User: What surface does this nanobody cover on its target, a ubiquitin-like domain-containing protein from Actinomycetes?

Target: MRVYLFGCASDDFLARVVVTPSERTVAQLAQQLVAWGLAPERGGSLSVRNEAGDLLDLDSTVSAAGLSNGDVFTVERG

Starting binder: EVQLVESGGGLVQAGGSLRLSCVASGITISNNFMAWYRQPPGNERDWVATIDGDETFYADSVKGRFTVSRDNAKNTLYLQMNSLEPEDTATYYCWDLGNDIWGQGTLVTVSS

Predicted complex (target, then binder):
């Protein structure tokens, strides 16, 4: 049900632990980092990548995107 | 059924103050992770301020001027905006992370 992830901005070495329901969307995950001030406030569209560098579908849930405990995701603006 | 409705926007002179309200219905917003965003004319939606339980967070551009707060009894989120500048002109939206819902927005225009 709940998973913990490590979230950071692509141009920042700081990461924060995100504890989230696995049914939350990737888009919500990205917005949470933005709303913590950890991702760029302004710029282009948000995108999210996994540790392997794959672009994740913003409309997917955390679970459908394959994110599980201890996984890393990176938020960037294009 | 489930709605966030912003209000309190309008035309104000630079240096003035406004308080925005975001009234929730169909959900309870107590202790929720909620945020204010704004969309300046012709631009993308930018983060402004967040409340998460008792913690608050602010974009650098509004620190010291804006205050986010919540009245659980009224199921209402507030944004107090002081020392307004023309650059604050935007449509302001509230957002509830947990339910992934946005309000319809309230327009704030700051004239010089």
């Amino acid at each position: 049900m709940r998973v913990y992830l490590f979230g950071c901005a692509s141009d920042d070495f700081l990461a924060r632990v995100v504890v989230t329901p696995s049914e939350r969307t990737v888009a919500q995950l990205a917005q949470q980092l933005v709303a913590w001030g950890l991702a760029p406030e302004r710029g282009g569209s948000l995108s999210v990548r996994n540790e392997a560098g794959d672009l994740l579908d913003l409309d997917s849930t955390v679970s459908a995107a394959g994110l599980s405990n201890g996984d890393v995701f990176t938020v960037e603006r294009g | 059924e489930v709605q966030l409705v912003e209000s309190g926007g309008g035309l104000v002179q630079a240096g003035g103050s406004l308080r925005l309200s975001c009234v929730a219905s169909g959900i309870t917003i107590s202790n929720n992770f909620m945020a204010w965003y704004r969309q300046p004319p012709g631009n993308e939606r930018d983060w402004v301020a967040t409340i998460d339980g008792d913690e608050t967070f602010y974009a650098d551009s509004v620190k010291g001027r804006f205050t986010v707060s919540r009245d659980n009894a009224k199921n209402t989120l507030y944004l107090q905006m002081n020392s307004l500048e023309p650059e604050d002109t935007a449509t302001y939206y509230c957002w509830d992370l947990g339910n992934d819902i946005w309000g319809q927005g309230t327009l704030v225009t700051v004239s010089s």

Reply: It covers a helix face, from target Gln28 to Trp36, and nearby loops bearing Arg24, Glu41 and Arg42. The patch combines glutamines, hydrophobic side chains and a charged rim, and it meets both the binder's framework and its CDR loops. All structures and outcomes here are computed predictions rather than measurements. Numbering runs sequentially along each chain, and the starting binder is our initial reference.

User: What happens on changing binder threonine 50 to isoleucine, alanine 59 to asparagine and leucine 97 to arginine?

Reply: This variant comes out behind in the prediction. In the reference, binder Thr50 hydrogen-bonds to the backbone of target Ala35, while Leu97 in CDR3 lies against target Arg24, Gln28 and Gln32. No reliable pose emerges, but isoleucine lacks the hydroxyl, and arginine may repel target Arg24.

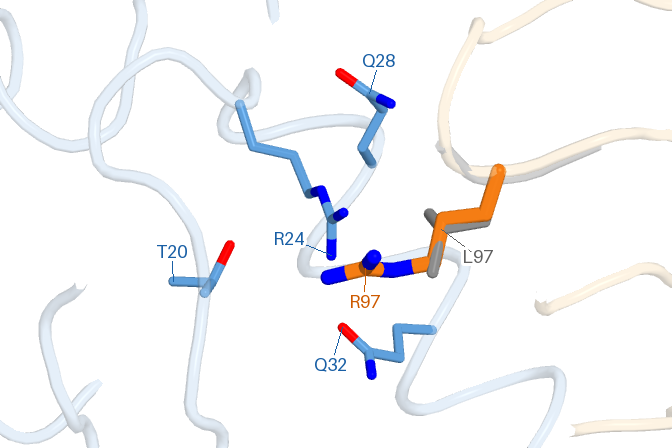
Leucine 97 to arginine is overlaid on the reference pose, with the old side chain gray, the new orange, and target residues including Arg24, Gln28 and Gln32 blue. The close-ups each come from a single predicted structure, whose polar contacts are dashed; the discussion ignores those that don't recur across predictions.

User: What about serine 30 to glycine, leucine 97 to histidine and glycine 98 to aspartate?

Reply: Predicted affinity is lower. Binder Ser30 has no lasting contact, and Gly98 only grazes target Arg24 and Gln28. Polar histidine may replace leucine's packing poorly, though the variant's placement is too uncertain to tell.

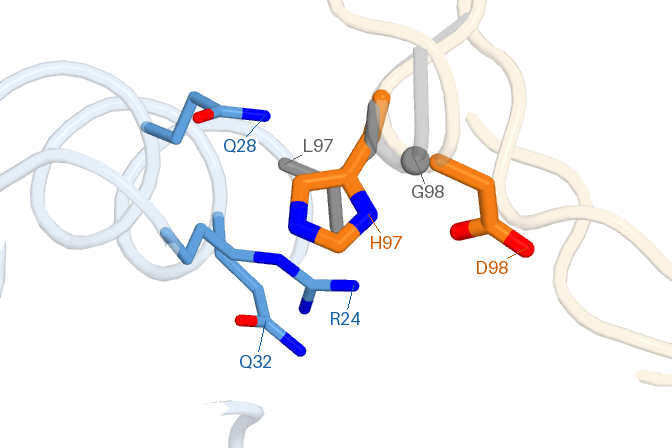
Leucine 97 to histidine and glycine 98 to aspartate are overlaid near target Arg24, Gln28 and Gln32.

User: And aspartate 52 to glutamate with leucine 97 to isoleucine?

Reply: The pair is predicted to weaken binding. Binder Asp52, in CDR2, just brushes target Trp36. Both changes preserve chemical character, so extra length or different branching may matter, but the new contacts cannot be established.

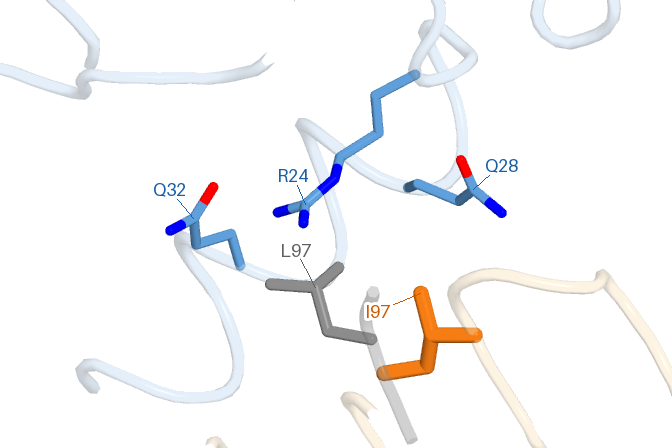
Leucine 97 to isoleucine appears beside target Arg24, Gln28 and Gln32.

User: How does phenylalanine 57 to asparagine fare with glycine 98 to leucine?

Reply: It is expected to reduce affinity. Binder Phe57 in CDR2 rests against target Trp36. This variant, which has no dependable pose, removes that ring and adds bulk to CDR3, and either could contribute.

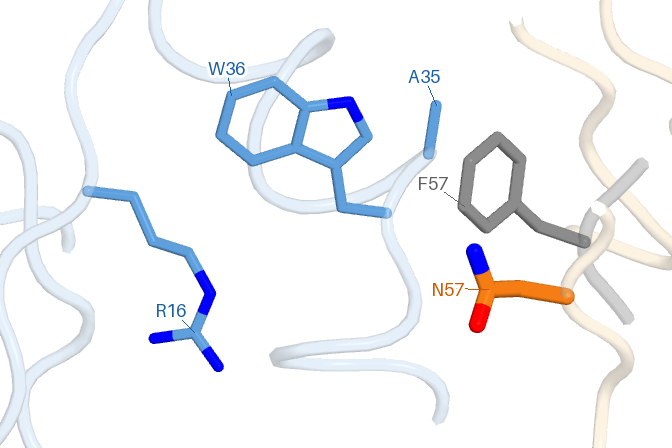
Phenylalanine 57 to asparagine is shown with target Arg16, Ala35 and Trp36.

User: What of phenylalanine 33 to leucine, aspartate 52 to asparagine and aspartate 100 to glutamate?

Reply: The prediction puts it behind the reference. Binder Phe33 in CDR1 covers target Gln32, Ala35 and Trp36, and binder Asp100 meets target Gln28. Leucine might fill the ring's space poorly, but the variant cannot be placed with confidence.

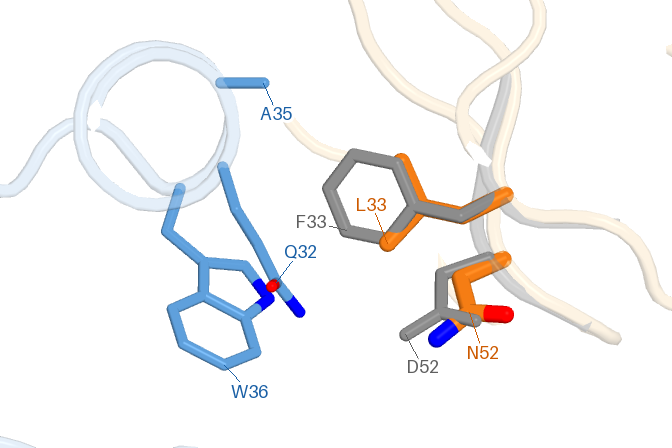
Phenylalanine 33 to leucine and aspartate 52 to asparagine are overlaid near target Gln32, Ala35 and Trp36.

User: And phenylalanine 33 to methionine, phenylalanine 57 to asparagine and aspartate 100 to asparagine?

Reply: These are predicted to boost binding greatly, and the variant becomes the reference. The binder settles differently: its Met33 lies against target Gln28 and Gln31, and its Asn57 meets target Ala35 instead of Trp36. Binder residue 100 leaves target Gln28 and hydrogen-bonds to Asp59, a plausible partner for a neutral amide where aspartate would face a like charge.

Elsewhere, binder Thr50 switches its hydrogen bond from target Ala35 to Gln31, binder Tyr37 gains one to target Arg77, and binder Trp47 bonds backbone to backbone with target Glu41. Binder Trp95 loses contact with target Gln31. Flexible methionine may ease this rearrangement, but no single change can take the credit.

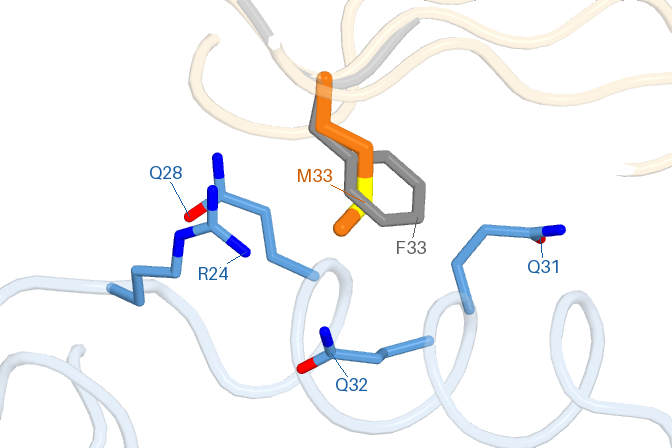
Phenylalanine 33 to methionine is shown near target Arg24, Gln28, Gln31 and Gln32, with the old binder laid onto the new pose.

User: What follows from aspartate 52 to tryptophan, leucine 97 to lysine and asparagine 100 to lysine?

Reply: Predicted affinity is far lower. In the reference, binder Asp52 now forms a salt bridge with target Arg24, which tryptophan cannot make. The lysines replace leucine's packing against target Gln28 and Gln31 and the amide facing Asp59. Although lysine could complement that acid, no trustworthy pose results.

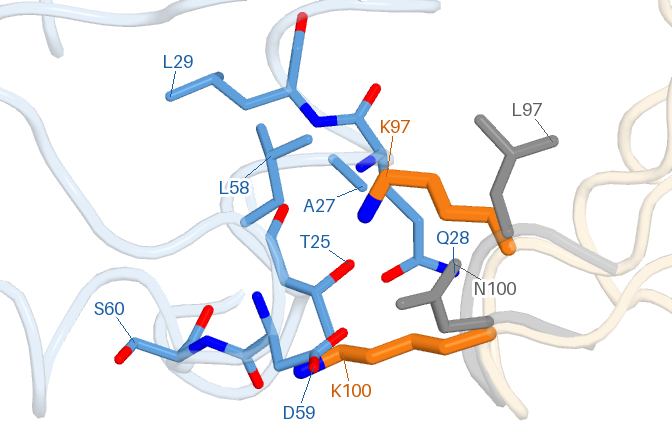
Leucine 97 to lysine and asparagine 100 to lysine are overlaid near target Ala27, Gln28 and Asp59.

User: How about aspartate 52 to lysine, alanine 59 to valine and asparagine 100 to serine?

Reply: This is expected to reduce affinity sharply. The new contacts are uncertain, but lysine would bring positive charge toward target Arg24, and serine may be too short to reach target Asp59. Binder Ala59 only skims target Glu41 in the reference.

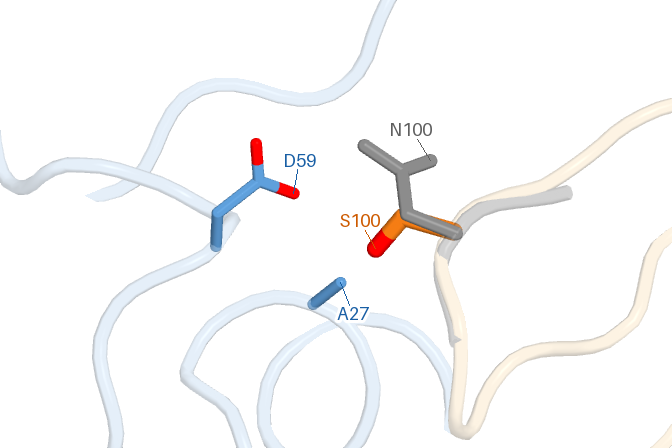
Asparagine 100 to serine is overlaid beside target Ala27 and Asp59.

User: And asparagine 32 to serine, methionine 33 to phenylalanine and asparagine 57 to phenylalanine?

Reply: The variant comes out far behind in the prediction, without a settled pose. Binder Asn32 has no persistent contact to lose. A rigid ring may not fit where binder Met33 now meets target Gln28 and Gln31, though that change is not isolated.

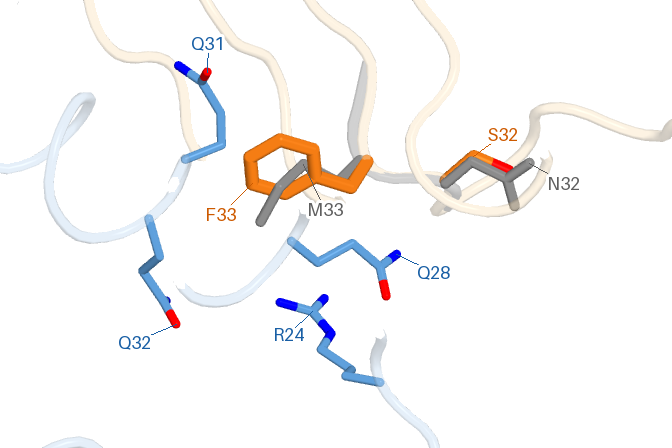
Methionine 33 to phenylalanine and asparagine 32 to serine are overlaid near target Gln28, Gln31 and Gln32.

User: What about asparagine 57 to phenylalanine with leucine 97 to valine?

Reply: Together they are predicted to strengthen binding, and both carry forward into the reference. Binder Phe57 reaches target Trp36 as well as Ala35, while binder Val97 keeps target Gln28 and Gln31 and adds Ala27. Binder Trp95 regains target Gln31, although binder Glu55 loses a hydrogen bond to target Trp36. Better hydrophobic fit is a reasonable inference, and Phe57 now looks a less likely cause of the previous variant's setback.

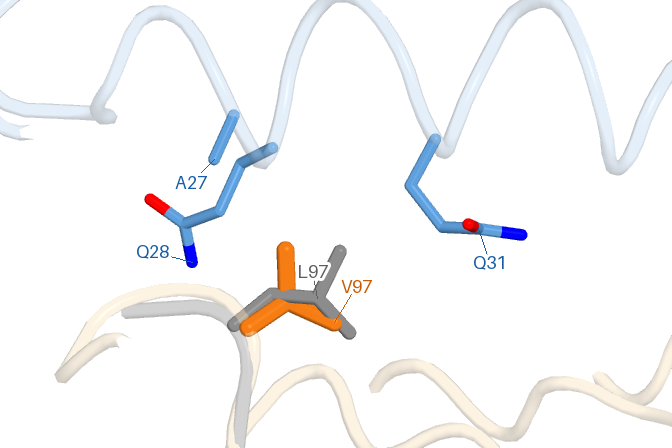
Leucine 97 to valine appears with target Ala27, Gln28 and Gln31.

User: What do glycine 98 to leucine and asparagine 100 to leucine do?

Reply: They are predicted to diminish binding severely. Leucine cannot reproduce binder Asn100's hydrogen bond to target Asp59. Binder Gly98 lightly touches target Thr25 and Gln28, where added bulk might crowd, but there is no reliable pose to confirm it.

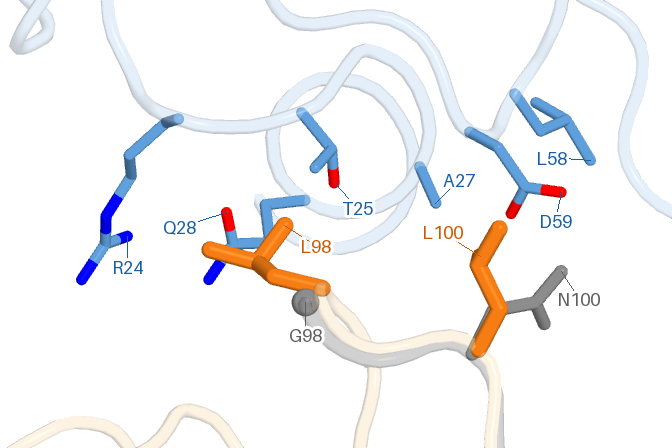
Glycine 98 to leucine and asparagine 100 to leucine are overlaid near target Thr25, Gln28 and Asp59.

User: And aspartate 52 to serine, phenylalanine 57 to leucine and glycine 98 to leucine?

Reply: Predicted affinity is much lower, and the placement is unresolved. Serine gives up the salt bridge to target Arg24, and binder Leu57 offers no aromatic face to target Trp36. Either loss could compound the replacement of glycine.

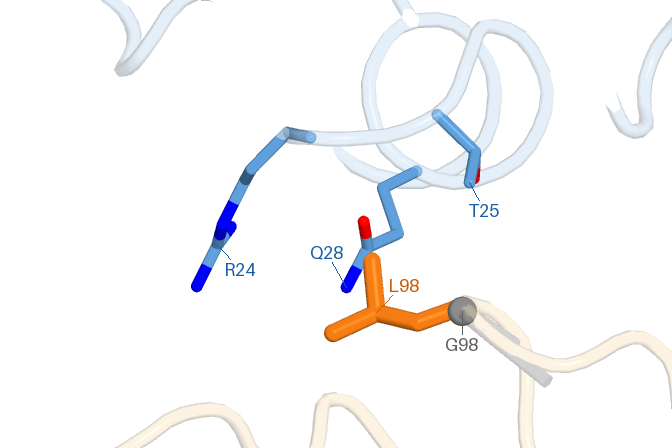
Glycine 98 to leucine is overlaid beside target Arg24, Thr25 and Gln28.

User: What of the binder's alanine 35 to leucine, phenylalanine 57 to leucine and glycine 98 to alanine?

Reply: In the prediction, this falls far behind. Binder Ala35 in CDR1 just reaches target Gln31, so leucine might crowd that spot, and the ring against target Ala35 and Trp36 is again missing. Without a credible pose, the cause stays open.

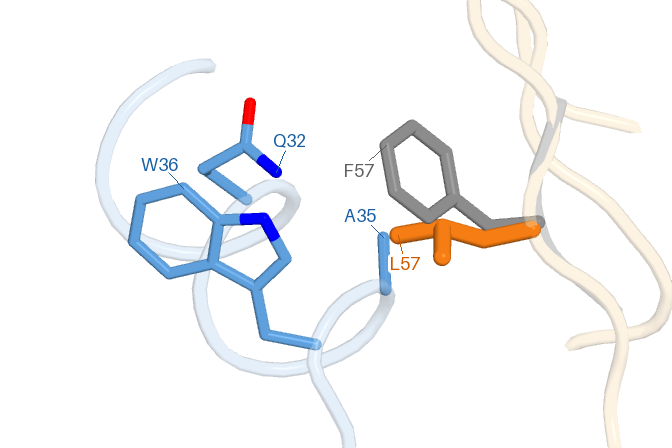
Phenylalanine 57 to leucine is overlaid near target Gln32, Ala35 and Trp36.

User: How about binder alanine 35 to aspartate with glycine 98 to aspartate?

Reply: Expected affinity is greatly reduced. Tiny residues near target Gln31, Thr25 and Gln28 become acids. Their contacts are unknown, but partly burying a charge without a partner is generally costly.

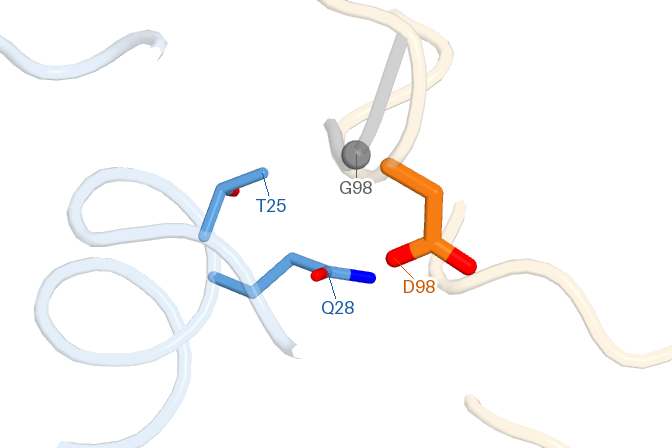
Glycine 98 to aspartate is overlaid beside target Thr25 and Gln28.

User: And threonine 50 to alanine with glycine 98 to asparagine?

Reply: This pair is predicted to weaken binding substantially, leaving no clear pose. Alanine removes binder Thr50's hydroxyl, the likely source of its hydrogen bond to target Gln31. Asparagine may separately alter the CDR3 backbone.

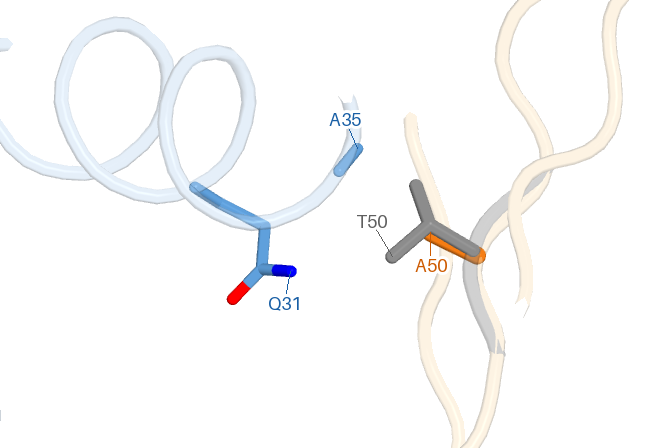
Threonine 50 to alanine is overlaid near target Gln31 and Ala35.

User: What happens with threonine 50 to asparagine, valine 97 to phenylalanine and glycine 98 to tyrosine?

Reply: The variant lands far behind in the prediction. Asparagine may not match threonine's bonding geometry at target Gln31, and adjacent rings could overfill the space along target Ala27 and Gln28. Both ideas rest on the reference, since the variant's pose is uncertain.

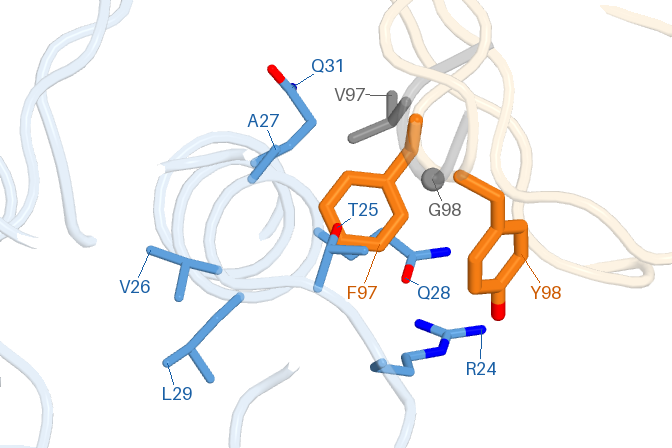
Valine 97 to phenylalanine and glycine 98 to tyrosine are overlaid near target Thr25, Ala27, Gln28 and Gln31.

User: What about tryptophan 95 to asparagine and glycine 98 to glutamine?

Reply: Predicted affinity is lower. Binder Trp95 in CDR3 spans target Ala27, Gln31 and Leu46, whereas asparagine holds no steady contact. Binder Gln98 does settle against target Gln28, but binder Tyr37 loses its packing against target Arg77. The gain apparently fails to offset the losses, though it shows that a side chain can fit at binder position 98 in this setting.

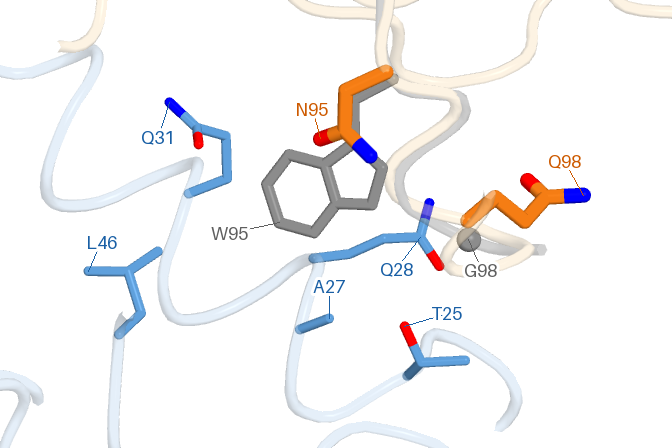
Tryptophan 95 to asparagine and glycine 98 to glutamine appear with target Ala27, Gln28, Gln31 and Leu46.

User: And phenylalanine 57 to tyrosine with glycine 98 to phenylalanine?

Reply: They are predicted to diminish binding greatly. Tyrosine adds a hydroxyl near target Ala35 and Trp36, while phenylalanine may distort CDR3 beside target Thr25 and Gln28. No dependable pose distinguishes these possibilities.

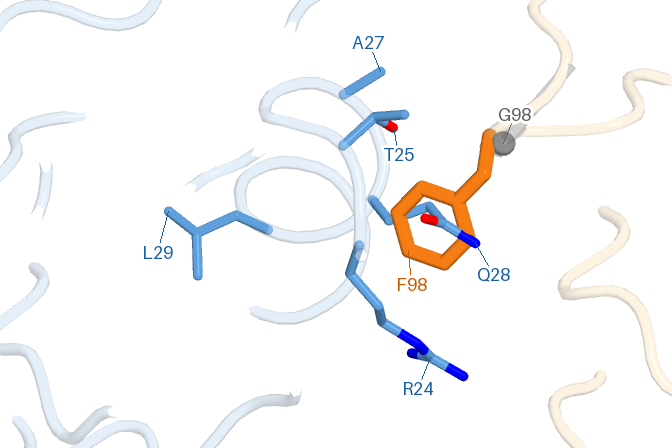
Glycine 98 to phenylalanine is overlaid near target Arg24, Thr25 and Gln28.

User: Which design is best overall?

Reply: The reference carrying phenylalanine 33 to methionine, leucine 97 to valine and aspartate 100 to asparagine, with Phe57 restored. It comes out far ahead of the start in the prediction, with a confidently modelled interface.

Final binder: EVQLVESGGGLVQAGGSLRLSCVASGITISNNMMAWYRQPPGNERDWVATIDGDETFYADSVKGRFTVSRDNAKNTLYLQMNSLEPEDTATYYCWDVGNNIWGQGTLVTVSS

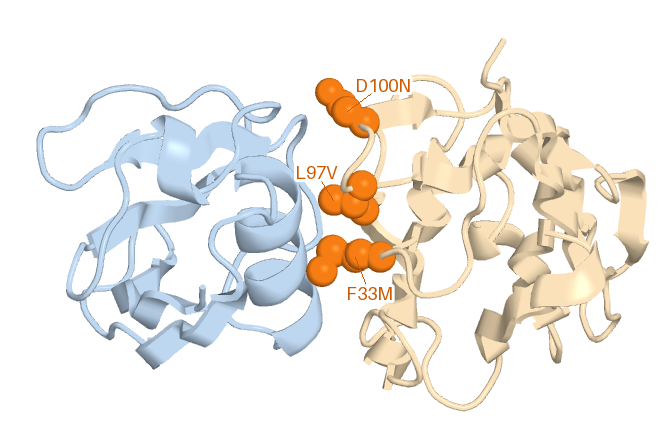
The whole final complex shows the target in pale blue and the binder in pale orange, with side chains that differ from the start as orange spheres.

User: What does this target want from a binder?

Reply: The predictions favor hydrophobic packing along the helix. On the binder, that means flexible Met33 and compact Val97 against target Gln28 and Gln31, broad Trp95 over target Ala27, Gln31 and Leu46, and aromatic Phe57 against target Ala35 and Trp36. Framework Tyr37 and Trp47 add packing and hydrogen bonds, though neither is varied.

They also favor matched polar partners: an acid at binder position 52 for target Arg24, a hydroxyl at position 50 for target Gln31, and a neutral amide at position 100 for target Asp59.

Because every variant combines changes, these preferences are inferences. With that caution, the predictions favor keeping binder Ala35 small and retaining Gly98, perhaps for its backbone freedom, while avoiding positive charge or rings at position 97, loss of the acid at 52 and removal of the large ring at 95.